# Fitting a helical minibinder to the edge of an ASCH domain

An exposed β-strand poses a mixed chemical problem: its backbone offers hydrogen bonds, while its side chains can be greasy in one place and charged in the next. On this target, an ASCH domain-containing protein from Candidatus Wolfebacteria, the site combines such strands with arginine-bearing loops. Our binder has 86 residues and three helices. All structures and binding effects here are computed, not measured.

Target: MATYILRFRRENKDFFDAIKDGTKSVETRAASPRYIYIKRGDTLVFSCGGEILKKTVSRKEKFSNLPALIQKYDFRNINPFVHSKREFFDMYDGFPMYKQKIKKFGILAFELAG

Starting binder: PDDDGDDPEDLADMILNIVLNILQRRLRRAKRSGDERALRRAARIFRRAMRIMVRYMSRFPDDAAEVEALRRFFDQLMDEIVNGDS

## 1. D4H/E66Q

The D4H/E66Q variant is predicted to bind about as tightly as the starting design. Position 4, in the binder's N-terminal loop, moves from target K101 to R9. On helix 3, glutamine trades the salt bridge with target R7 for hydrogen bonds to R7 and S47, so the charge seems replaceable.

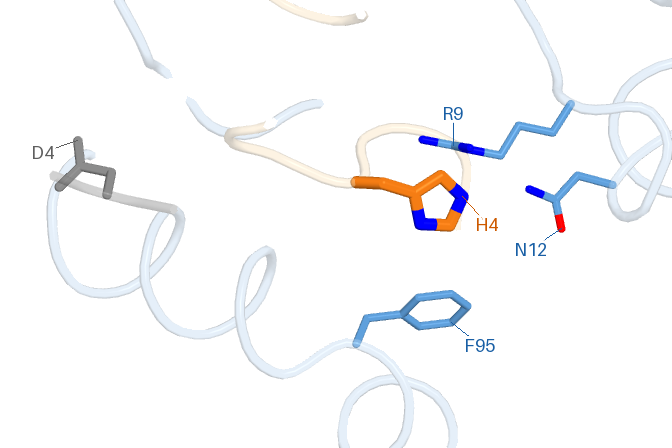
D4H near target R9 and F95, with the old side chain gray, the new one orange and target residues blue. Dashes in these pictures mark polar contacts in a single prediction; a bond that most other predictions lack is treated as absent in the text.

## 2. D4H/L70I

D4H/L70I shows essentially unchanged predicted binding. This time H4 only grazes target F95, while position 70 on helix 3 shifts from target I52 to S47. The hydrophobic side chain apparently tolerates different branching.

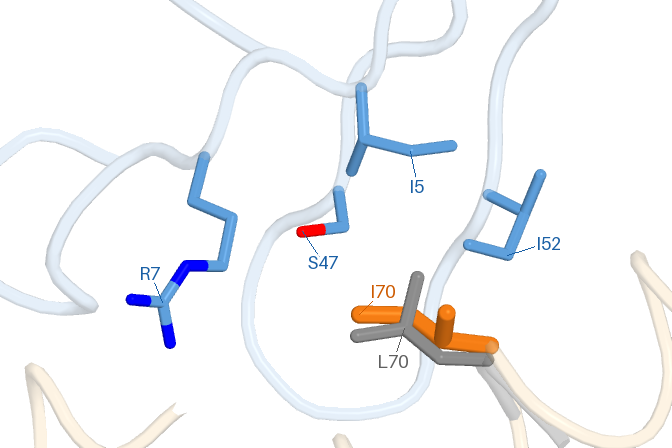
L70I among target I5, R7, S47 and I52.

## 3. N21M/E66T

N21M/E66T is expected to lower affinity sharply. On helix 1, methionine lies against target Y4 and Y37 but cannot repeat asparagine's hydrogen bond to the T3 backbone. The short T66 bonds to the target's G49 backbone and no longer reaches R7. The binder shifts, plausibly because two polar anchors go at once.

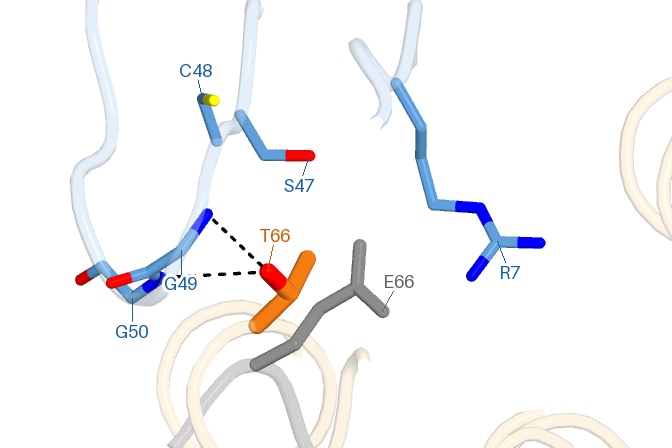
E66T beside target R7, S47 and G49.

## 4. E9D/L20A

After E9D/L20A, the modelled binder holds on more loosely than the best design so far. Both swaps shorten helix 1 side chains: position 9 gives up its salt bridge to target R9, and position 20 its packing on T3 and I5. Either loss could be responsible.

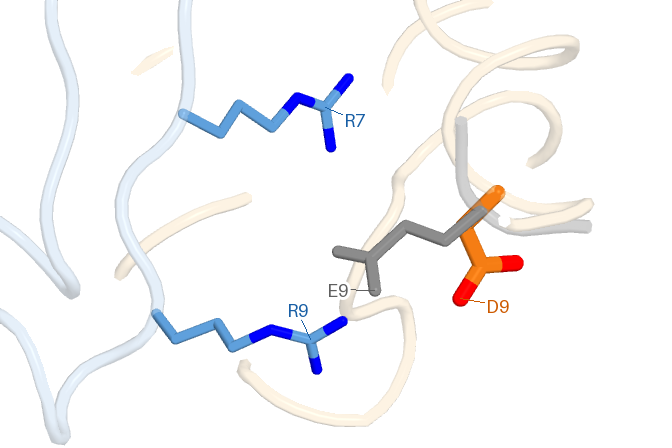
E9D with target R7 and R9.

## 5. L20V/F73M

With L20V/F73M installed, we predict a far inferior binder. V20 only brushes target T3 and I5. On helix 3, F73 spans target T3, I5, V45 and K54, whereas methionine reaches just V45 and I52. A flexible chain probably covers this patch less well than a broad ring.

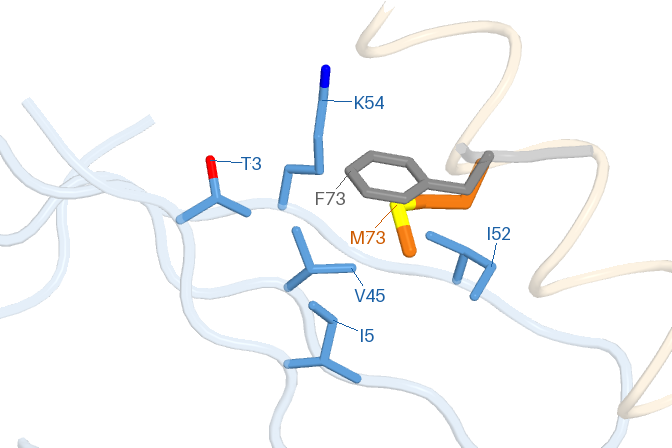
F73M against target T3, I5, V45, I52 and K54.

## 6. D3Y/L20F

The D3Y/L20F variant is predicted to bind less tightly than the best design so far. Loop position 3, previously free, now packs on target F95 and Y98, and F20 keeps leucine's partners. Yet the pose shifts and binder Q24 loses its hydrogen bond to target T3, perhaps because the ring at 20 crowds that strand.

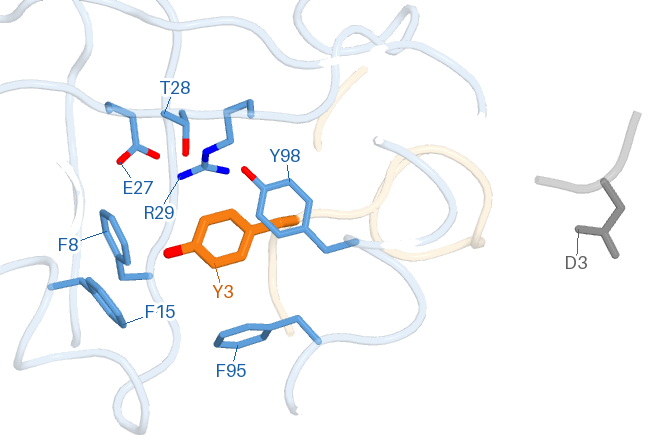
D3Y near target F95 and Y98.

## 7. F74L/V82A

F74L/V82A shows poorer predicted binding. Both lie on helix 3, but neither residue at 82 has a steady target contact. The likelier cause is the smaller L74, which hardly reaches target I5; neighbouring F73 also slips off I5.

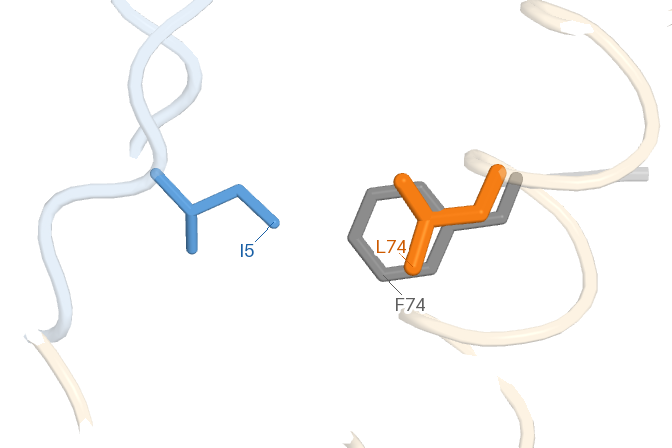
F74L next to target I5.

## 8. D4S/L20V

D4S/L20V is expected to leave affinity roughly intact. S4 lets go of target K101, and V20 retains only a faint touch on T3. Valine is thus tolerable here, which points to F73M, or the combination, as the trouble in variant 5.

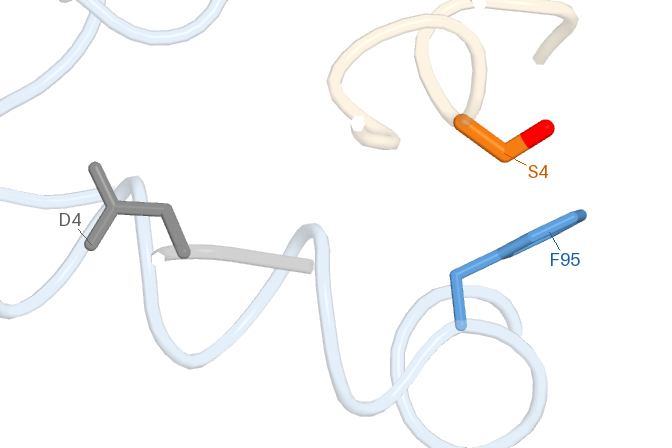
D4S near target F95.

## 9. N17Y/D63N

After N17Y/D63N, the predicted grip is much looser than that of the best design so far. N17 on helix 1 packs on target Y4 and I5 and bonds to the I5 backbone; tyrosine keeps only Y4. Neutralizing D63, in the loop before helix 3, removes the salt bridge to target R10. The binder shifts, and we cannot apportion the blame.

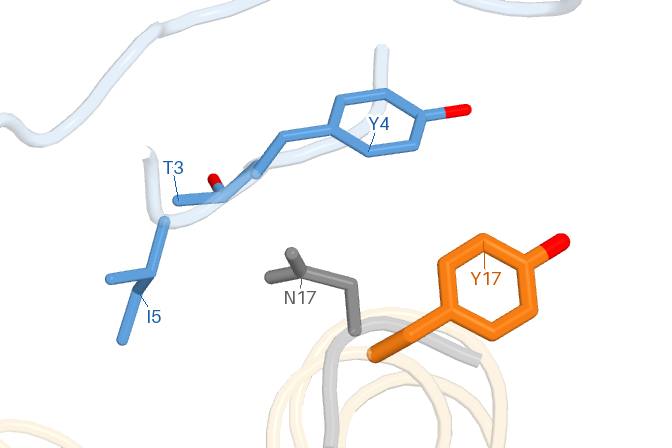
N17Y over target T3, Y4 and I5.

## 10. D13N/L20Y

With D13N/L20Y installed, we predict an inferior binder. On helix 1, position 13 exchanges its salt bridge with target R7 for bonds to the I5 and R7 backbone. Y20 packs on target T3 but leaves I5. As with F20, the Q24 hydrogen bond disappears, again suggesting that a ring fits poorly.

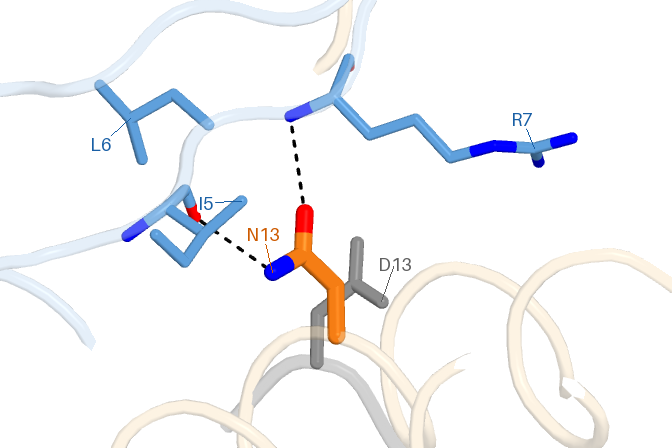
D13N beside target I5, L6 and R7.

## 11. N21S/E66D

The N21S/E66D variant is expected to bind less tightly than the best design so far. S21 loses the bond to the target's T3 backbone. D66 keeps its charge but bonds to the G49 and G50 backbone instead of R7. The pose shifts despite new salt bridges elsewhere, so reach probably matters at one or both positions.

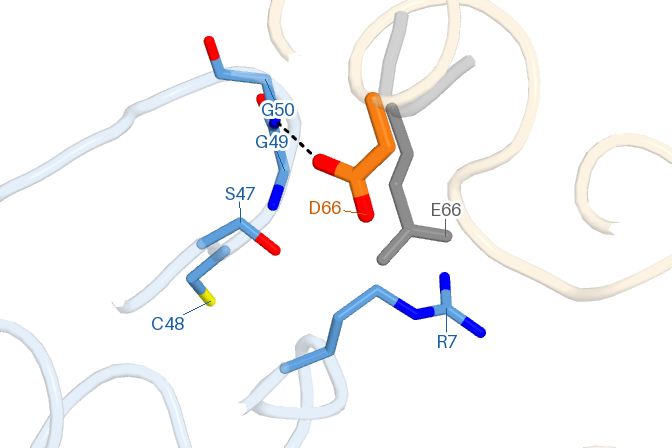
E66D with target R7, G49 and G50.

## 12. P1L/F74Y

P1L/F74Y shows weaker computed binding. The previously free N-terminal residue finds target F15, but Y74 has no steady contact, and binder L16 also leaves target I5. A hydroxyl may be unwelcome in this hydrophobic cluster.

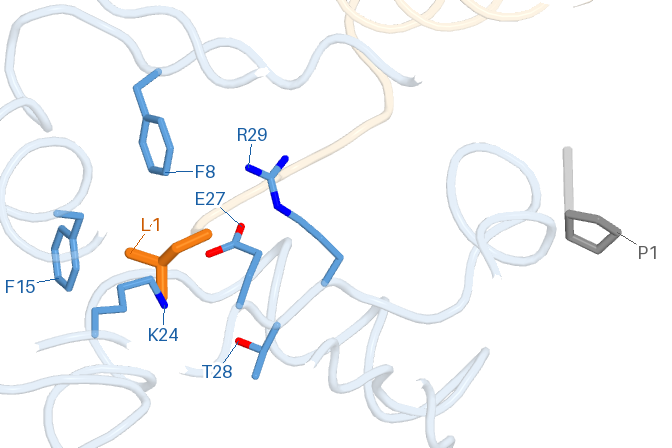
P1L near target F8 and F15.

## 13. P1G/P61I

P1G/P61I is expected to raise affinity. Position 1 stays clear of the target. In the loop after helix 2, isoleucine packs on target R7 where proline made no steady contact, although binder M57 loses its hold on R7. Covering arginine's aliphatic stem is a plausible gain, but neither swap is tested alone. Both carry forward into the new best design so far.

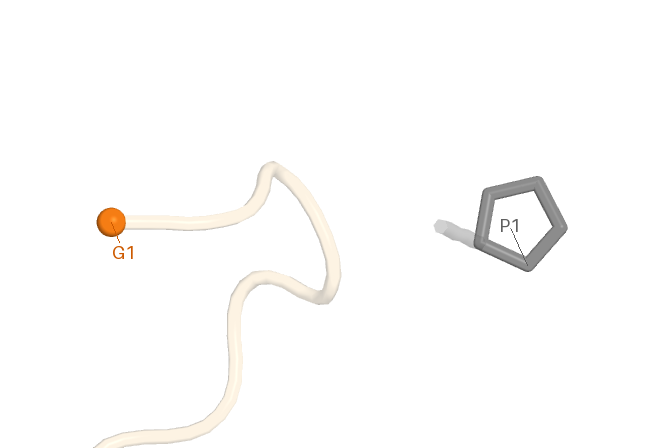
P1G, with no target residue close enough to draw.

## 14. D10E/D13W

After D10E/D13W, the modelled binder holds on about as tightly as the best design so far. On helix 1, E10 preserves the salt bridge that D10 now makes with target R34. W13 replaces salt bridges to R7 and R34 with packing on both and on I5, which may compensate.

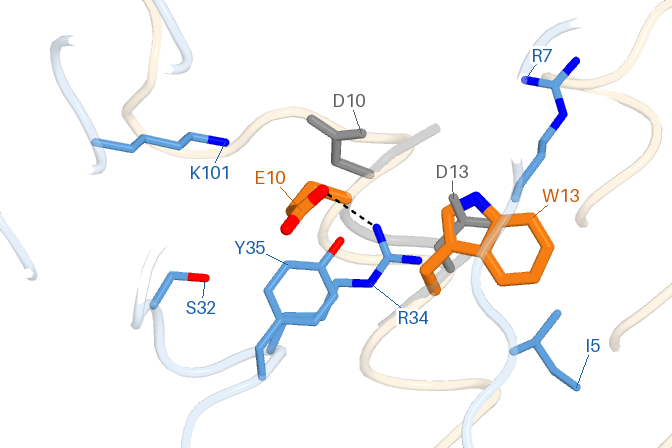
D10E and D13W around target I5, R7 and R34.

## 15. I61Y/E66V

With I61Y/E66V installed, we expect a binder inferior to the best design so far. Y61 still packs on target R7. Valine keeps the G49 contact but cannot form glutamate's salt bridge to R7 or its hydrogen bond to S47, making it the likelier culprit.

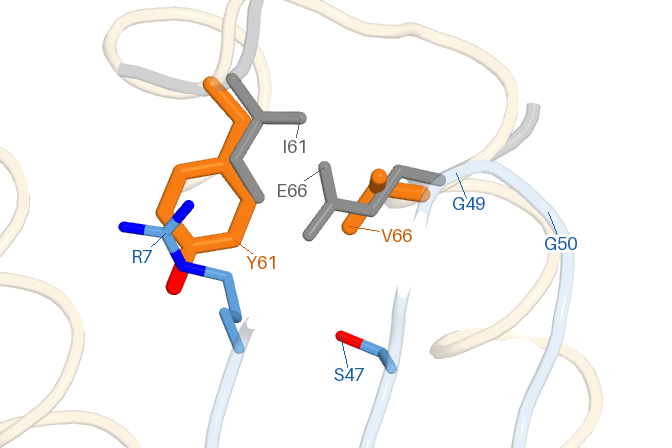
I61Y and E66V near target R7, S47 and G49.

## 16. M14H/E66Q

The M14H/E66Q variant is predicted to bind more tightly than the best design so far, and both swaps are kept. On helix 1, histidine packs on target R34 as methionine did. Q66 gives up the salt bridge but hydrogen-bonds to target R7 and S47 and to the backbone of F8, S47 and G49. An amide both donates and accepts, which should suit this spot. Still, E66Q brought no predicted gain in variant 1, so H14 or the earlier swaps may contribute.

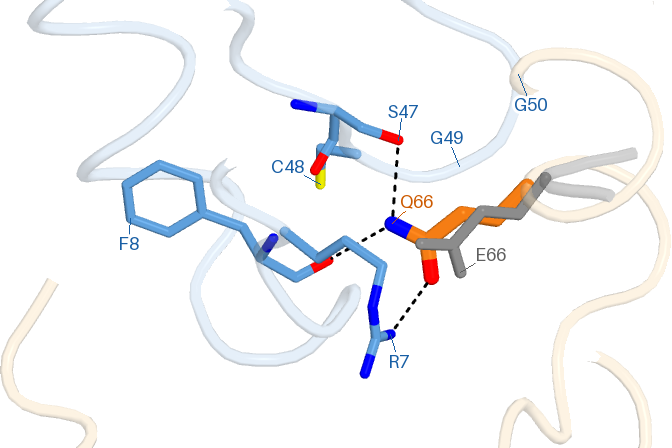
E66Q among target R7, F8, S47 and G49.

## What this target wants

The best design overall carries P1G/M14H/P61I/E66Q. It is predicted to bind better than the start, through a confidently modelled interface.

Final binder: GDDDGDDPEDLADHILNIVLNILQRRLRRAKRSGDERALRRAARIFRRAMRIMVRYMSRFIDDAAQVEALRRFFDQLMDEIVNGDS

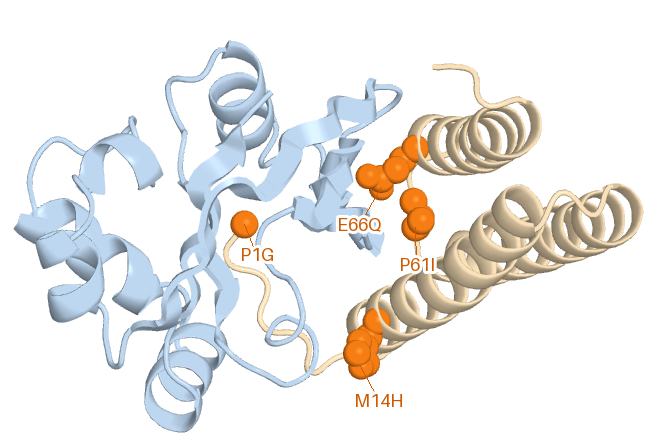
The final complex, with the target pale blue, the binder pale orange and the changed side chains as orange spheres.

The predictions favor a hydrophobic cluster around target I5, V45 and I52, built from binder L16, L20, F73 and F74. Phenylalanine is preferred at 73 and 74. Position 20 suits leucine and can tolerate valine, while variants with alanine or a ring there fare worse.

Along the target's first strand, they favor keeping N17 and N21, whose amides bond to the backbone, with Q24 reaching T3. Around target R7, they favor a long polar residue at 66, glutamine or glutamate, and hydrophobic cover from 61. Every variant with threonine, aspartate or valine at 66 is predicted to bind more weakly.

Acidic residues at 9, 13 and 63 complement the target's arginines, although 13 can accept tryptophan, and new contacts from the N-terminal loop bring no evident benefit. Since all the swaps come in pairs, these preferences remain inferences. The changes most worth avoiding are those that thin the cover over I5 or break the backbone hydrogen bonds along that strand.